# Editing a nanobody against a transcobalamin-like domain protein

Target, a transcobalamin-like C-terminal domain-containing protein from Bacilli: MKKWLFLMSASATLVACGTEATETAESINQANDLIEVTINVAVDGETIEDGSITSNVEEDAVLFDVMEASFDVEDEDGFITAINGYEQDEDANKYWLFDLNGEMAPVGAQDLELSDGDVVDFNLEELE

Starting nanobody (VHH): QVKLQESGGGLVQPGESLTLSCAVSVRNLRYYKSGWYRQAPGKQREMVASIAPLGSTKYLDSVKGRFTVSRDNTKNTVKLQMNSLKPEDTAIYYCNAGDLYSRGHEDYWGQGTQVTVSS

Modelled complex:
Amino acid sequence: MKKWLFLMSASATLVACGTEATETAESINQANDLIEVTINVAVDGETIEDGSITSNVEEDAVLFDVMEASFDVEDEDGFITAINGYEQDEDANKYWLFDLNGEMAPVGAQDLELSDGDVVDFNLEELE
Amino acid sequence: QVKLQESGGGLVQPGESLTLSCAVSVRNLRYYKSGWYRQAPGKQREMVASIAPLGSTKYLDSVKGRFTVSRDNTKNTVKLQMNSLKPEDTAIYYCNAGDLYSRGHEDYWGQGTQVTVSS
Repeated sequence: MKKWLFLMSASATLVACGTEATETAESINQANDLIEVTINVAVDGETIEDGSITSNVEEDAVLFDVMEASFDVEDEDGFITAINGYEQDEDANKYWLFDLNGEMAPVGAQDLELSDGDVVDFNLEELE
Repeated sequence: QVKLQESGGGLVQPGESLTLSCAVSVRNLRYYKSGWYRQAPGKQREMVASIAPLGSTKYLDSVKGRFTVSRDNTKNTVKLQMNSLKPEDTAIYYCNAGDLYSRGHEDYWGQGTQVTVSS
């Protein structure tokens, strides 16, 4: 039986609790199979409310699935069209674009398998 | 990385039609704005037609009503139907695709295909 445990806040929560021995062993084993990823979401260069998260996810998790689990995402066949109610605008040449680890994204969100320590930065911005 | 291969160019008479096709070597063309540019001798390359991921299209004013851009996301192809061709349409036509997922945004170009409309 597998339990998914998402830790949405910084380190402090689990450090503070530390004493439940029976569940600790199973939680430690599941945490050893997890990777930590950071996702930041901005509009025109400004981080949105609730737009920065650190998530513990399974090895080889797909970015698109993590985005759907973490934010209110709308898409067309894996092409993200809105995040948390902020919509792209094709007529204004404005799109949801991302970087991976400060570098150009190598593939779209539906095709990107994440690695431990990955930092993904989404921005809704006008091209040109 | 991304390769574009044009076909369908040639020599035609005024008033005739041609269909240009472009195979785009991507996993999912929906992530791309794609289209067609042209360059006549001694002129700057100009956008002829474009199609965005959700189907929005733009056209050069001089081709509106005569040219139609389309794409097939299952075959990853972009097409340009060119009707009522005129001598001023003579140019090298280039397929273009630009990614719409990367903040780096990369444009990719084909080698071009010649369209010649006799005068």

The site combines a hydrophobic patch (target F79 and Y95), an accessible strand around target F98, and several acidic residues. The nanobody's CDR1 and CDR2 loops meet the patch, CDR2 also reaches target E90, and CDR3 pairs with the strand. All structures and effects on binding are computed, not measured.

Numbering is sequential along each chain and follows no antibody scheme. Residues belong to the binder unless marked as the target's. Each trial modifies the best design so far, the incumbent.

## Trial 1: K33R, S102R, Y108K

When K33R, S102R and Y108K enter the starting design, predicted binding is greatly weakened. K33 originally hydrogen-bonds to target N93, S102 fits against target M104 and A105, and Y108 only grazes the target. Arginine may be too large for the serine's place, but no reliable pose emerges to separate the effects.

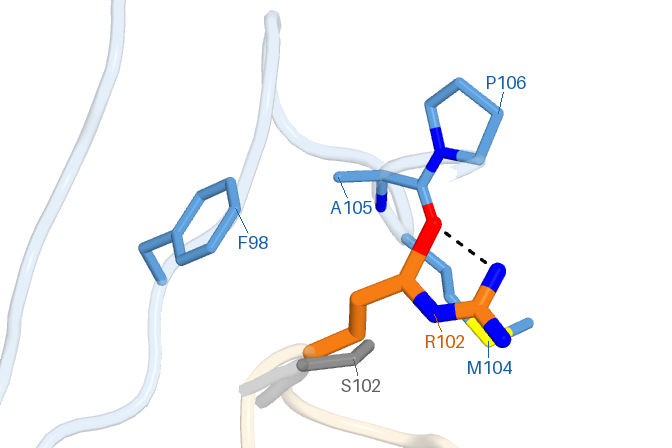
S102R beside target F98, M104 and A105, with the old side chain gray, the new one orange and target residues blue. Throughout, dashed lines are the polar contacts of just the one model drawn; some don't hold up in repeat predictions, and the text doesn't count them.

## Trial 2: P53D, L54Y, Y101F

Together, P53D, L54Y and Y101F weaken predicted binding. D53 trades proline's packing against target F79 for a negative charge near target E90, a plausible source of repulsion. Y54 loses leucine's contacts with target E76 and T81 and its backbone bond to target E90. F101 preserves the tyrosine's contacts, suggesting that the cost lies in CDR2.

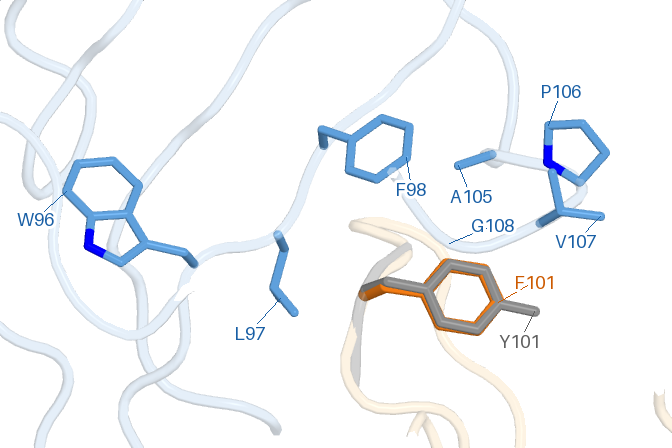
Y101F among target F98, A105, V107 and G108.

## Trial 3: Y101K, S102N

The Y101K, S102N variant shows sharply reduced binding in the prediction. The original pair hydrogen-bonds to the backbone of target F98 and A105 and covers nearby nonpolar surface. Lysine and asparagine may suit that surface poorly, though their placement is uncertain.

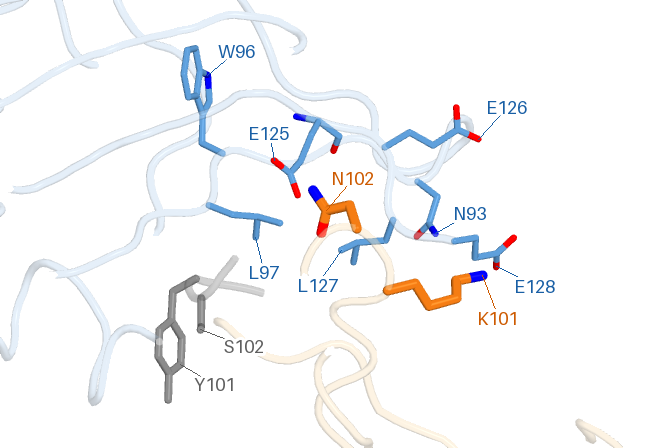
Y101K and S102N laid onto the incumbent's pose, with target W96, L97, E125 and L127.

## Trial 4: Y31L, A52Y

Here Y31L and A52Y lower computed binding steeply. Y31 rests on target F79 and hydrogen-bonds to the backbone of target G78, while A52 sits against target E90. Leucine lacks the hydroxyl, and tyrosine may crowd position 52, but the modelled complex is too uncertain to confirm either explanation.

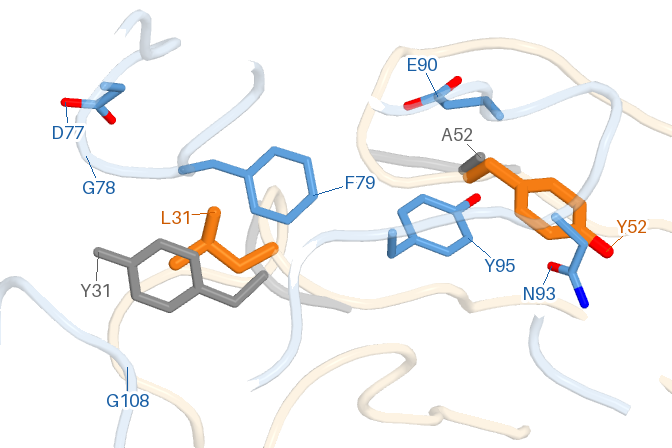
Y31L and A52Y overlaid on the incumbent's pose, near target G78, F79 and E90.

## Trial 5: Y31L, L54R, Y101Q

The variant with Y31L, L54R and Y101Q is modelled as a severely compromised binder. It docks differently: position 54 leaves target E90 to form salt bridges with target D99 and E125, while L31 and Q101 both touch target F79. The new charge pairs apparently cannot replace the original arrangement, including the bonds to the backbone of target G78 and F98.

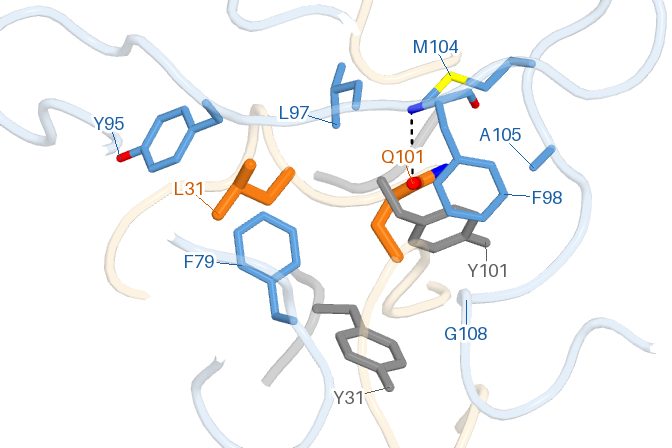
Y101Q and Y31L with target F79, Y95 and F98.

## Trial 6: Y101V

Judged against the incumbent, the Y101V variant's predicted hold on the target is looser. Valine still touches target A105 and V107 but loses target G108 and the backbone bond to target F98. Y31 also loses its packing against target G78. Since valine has the same backbone groups as tyrosine, the missing bond probably reflects how the loop settles in this sequence.

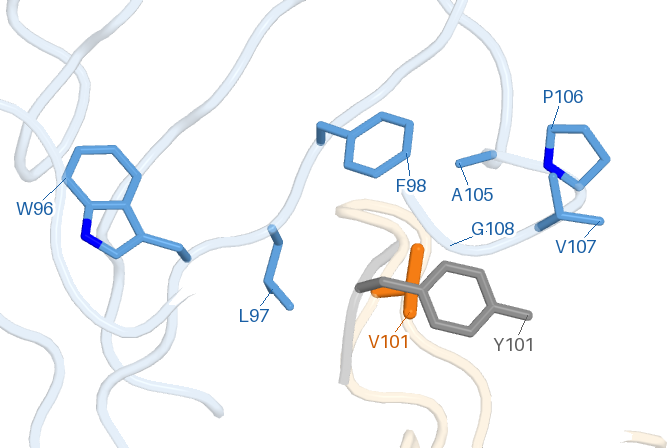
Y101V beside target F98, A105, V107 and G108.

## Trial 7: L54D, G55N, S102A

When L54D, G55N and S102A are introduced, expected binding falls heavily, and the nanobody cannot be placed reliably. L54 normally lies against target E76 and E90, where aspartate would probably be repelled. The other edits remove a flexible glycine from CDR2 and the serine hydroxyl beside target A105, so either could contribute.

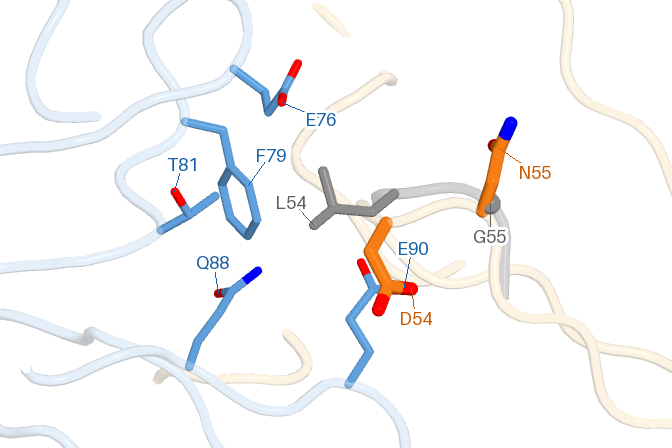
L54D and G55N laid onto the incumbent's pose, near target E76, T81 and E90.

## Trial 8: R27K, L54M, L100Y

Combining R27K, L54M and L100Y greatly weakens predicted binding. In the incumbent, R27 forms a salt bridge with target D111, L54 meets target E76, T81 and E90, and L100 lies against target F79 and Y95. The first two edits broadly preserve chemistry, making tyrosine's bulk a suspect, but there is no dependable pose to check.

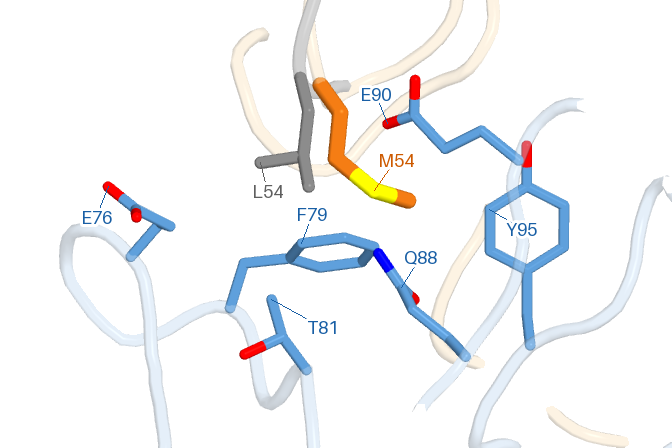
L54M superimposed on the incumbent's pose, with target E76, T81 and E90.

## Trial 9: P53I, L54I, Y101H

The P53I, L54I, Y101H variant shows much poorer computed binding and no well-defined pose. The isoleucines could reshape CDR2 where it meets target F79 and E90, while histidine offers a more polar ring to target A105 and V107. Their individual costs are unresolved.

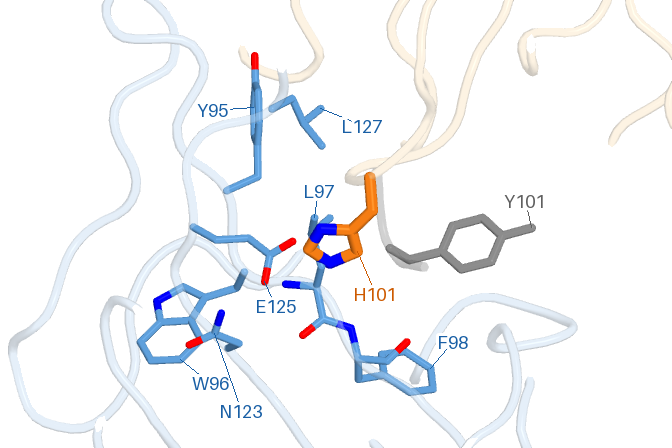
Y101H laid onto the incumbent's pose, with target Y95, L97, F98 and E125.

## Trial 10: P53Y

Here P53Y lowers predicted binding drastically. Proline fits a compact ring against target F79 and restricts the CDR2 backbone. The tyrosine variant has no trustworthy placement, suggesting that this position needs small size, rigidity or both.

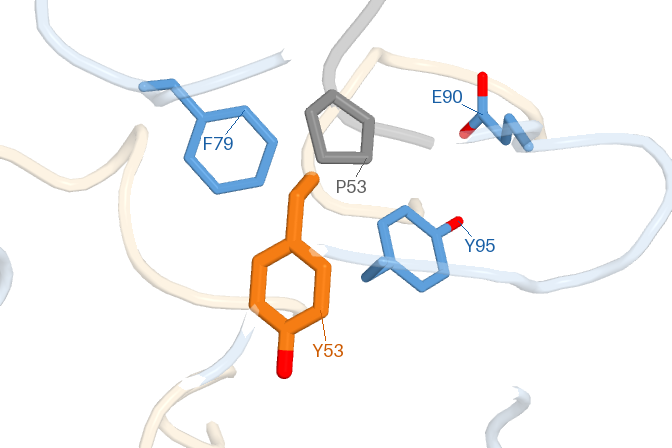
P53Y with target F79, E90 and Y95.

## Trial 11: R30I, S56V, Y101V

The variant with R30I, S56V and Y101V behaves as an improved binder in the prediction. I30 keeps the contact with target F79 and gives up target E76. V56 replaces a hydrogen bond to target D91 with packing and retains its backbone bond to target E90. Nearby, K58 gains a bond to the backbone of target D91, and P53 reaches target Y95.

V101 now keeps the backbone bond to target F98 that it loses in trial 6. An edit that is unfavorable alone can thus belong to a favorable combination, although no single edit can take the credit. All three are carried forward.

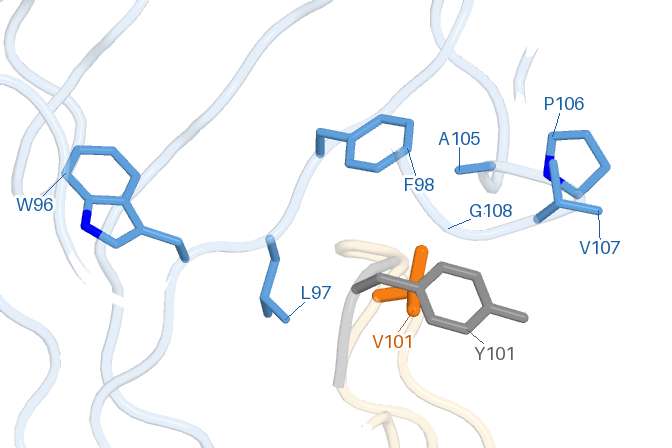
Y101V with target L97, F98 and G108.

## Trial 12: V56Y

Against the new incumbent, the V56Y variant's modelled hold is far looser. Tyrosine retains valine's contacts and adds a hydrogen bond to target D91, but K58 loses its contacts with that residue. R103 also exchanges a backbone bond to target D99 for a salt bridge. The ring may displace K58, though these changes hardly explain so large a loss.

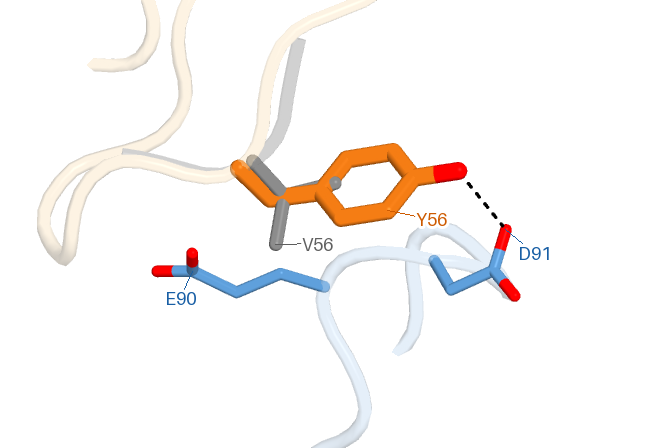
V56Y beside target E90 and D91.

## Trial 13: A52F, L100I

When A52F and L100I enter the incumbent, predicted binding is greatly weakened and the pose becomes uncertain. As in trial 4, an aromatic ring replaces the alanine beside target E90, consistent with crowding. Neither trial isolates that change, however, and isoleucine could disturb leucine's fit against target F79, Y95 and L127.

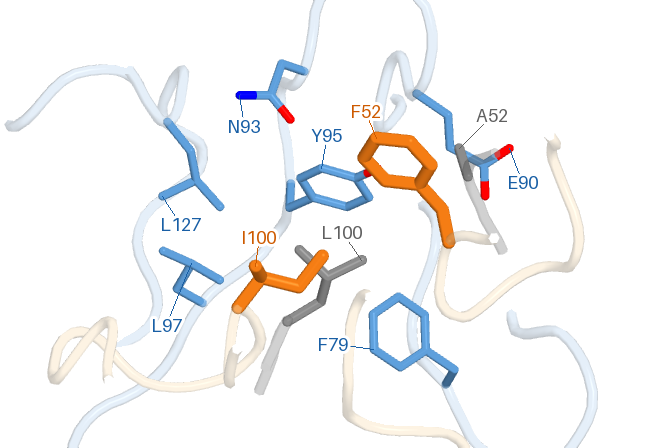
L100I and A52F with target F79, E90, Y95 and L127.

## Trial 14: G55R, S102G

G55R with S102G weakens computed binding. Arginine, like the glycine before it, only brushes target E90 and gains no salt bridge. G102 loses serine's packing against target M104 and its bond to the backbone of target A105, which seems the likelier cost.

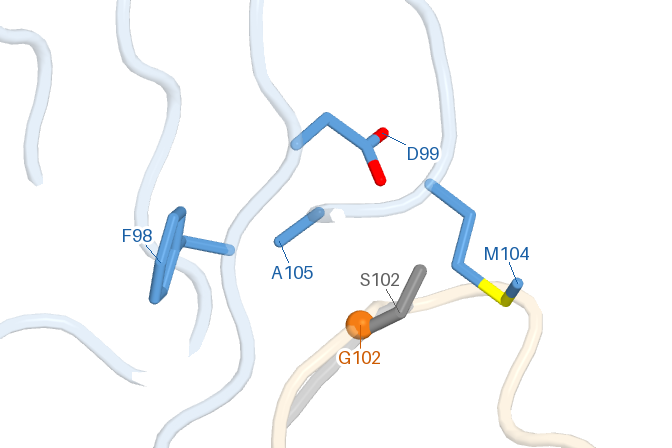
S102G near target F98, M104 and A105.

## Trial 15: S34M

The S34M variant shows improved predicted binding and becomes the incumbent. Neither side chain at this CDR1 position touches the target consistently, so the effect is probably indirect, perhaps through packing that supports the loops. G55 gains a backbone bond to target E90 and S102 bonds to the backbone of target F98, while R103 and E106 lose some packing.

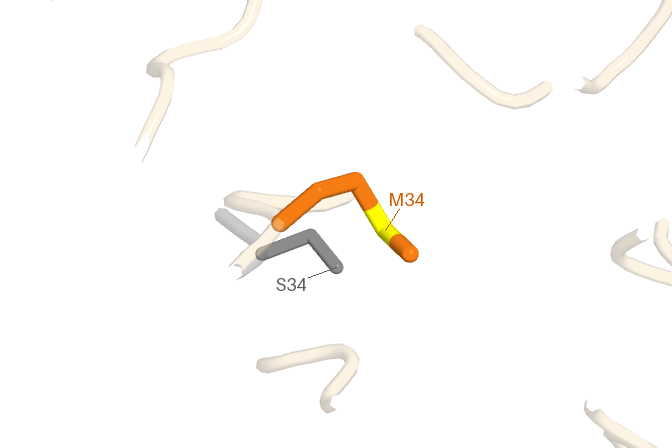
S34M, with no target residue close enough to draw.

## Trial 16: K33L, D99E

Here K33L and D99E, both in the binder, raise predicted binding and are retained. Leucine gives up lysine's hydrogen bond to target N93 and only skims target N93 and Y95. Binder position 99, in CDR3, has no persistent target contact before or after. R103 gains a salt bridge to target D99, but that also appears in unfavorable trials 2 and 12, so the contacts leave the gain largely unexplained.

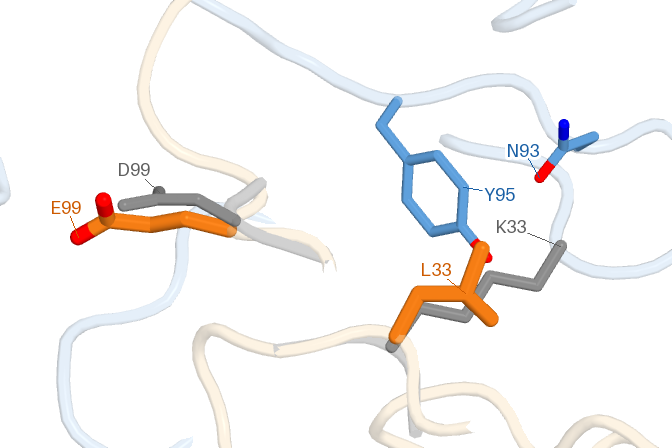
K33L and D99E with target N93 and Y95.

## The final design and what the target favors

The best design carries R30I, K33L, S34M, S56V, D99E and Y101V, and is predicted to bind far better than the start, with a confidently modelled interface.

Final sequence: QVKLQESGGGLVQPGESLTLSCAVSVRNLIYYLMGWYRQAPGKQREMVASIAPLGVTKYLDSVKGRFTVSRDNTKNTVKLQMNSLKPEDTAIYYCNAGELVSRGHEDYWGQGTQVTVSS

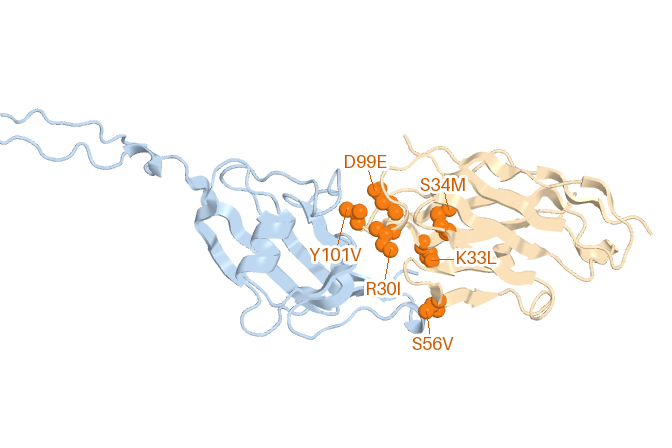
The final complex, with the target pale blue, the binder pale orange and side chains that differ from the start as orange spheres.

The predictions favor nonpolar packing around target F79 and Y95, supplied by I30, Y31, P53 and L100, together with hydrogen bonds involving the backbone. Uncharged L54, G55 and V56 present their backbone to target E90, and K58 reaches target D91. In CDR3, V101 pairs with target F98, while the small, polar S102 bonds to target F98 and A105. Arginines supply the salt bridges: R27 with target D111, and R103 with target D99 and E125. Methionine at position 34 helps without steady target contact.

The clearest things to avoid are tyrosine at position 53 or 56, and valine at 101 as a lone edit to the starting sequence. Combined edits argue more tentatively against acidic residues at 53 and 54, aromatic rings at 52, and replacing Y31, L100 or S102. Although the site is acidic, every variant that adds a basic residue fares worse, so the predictions appear to favor close fit and preserved backbone bonds over extra positive charge.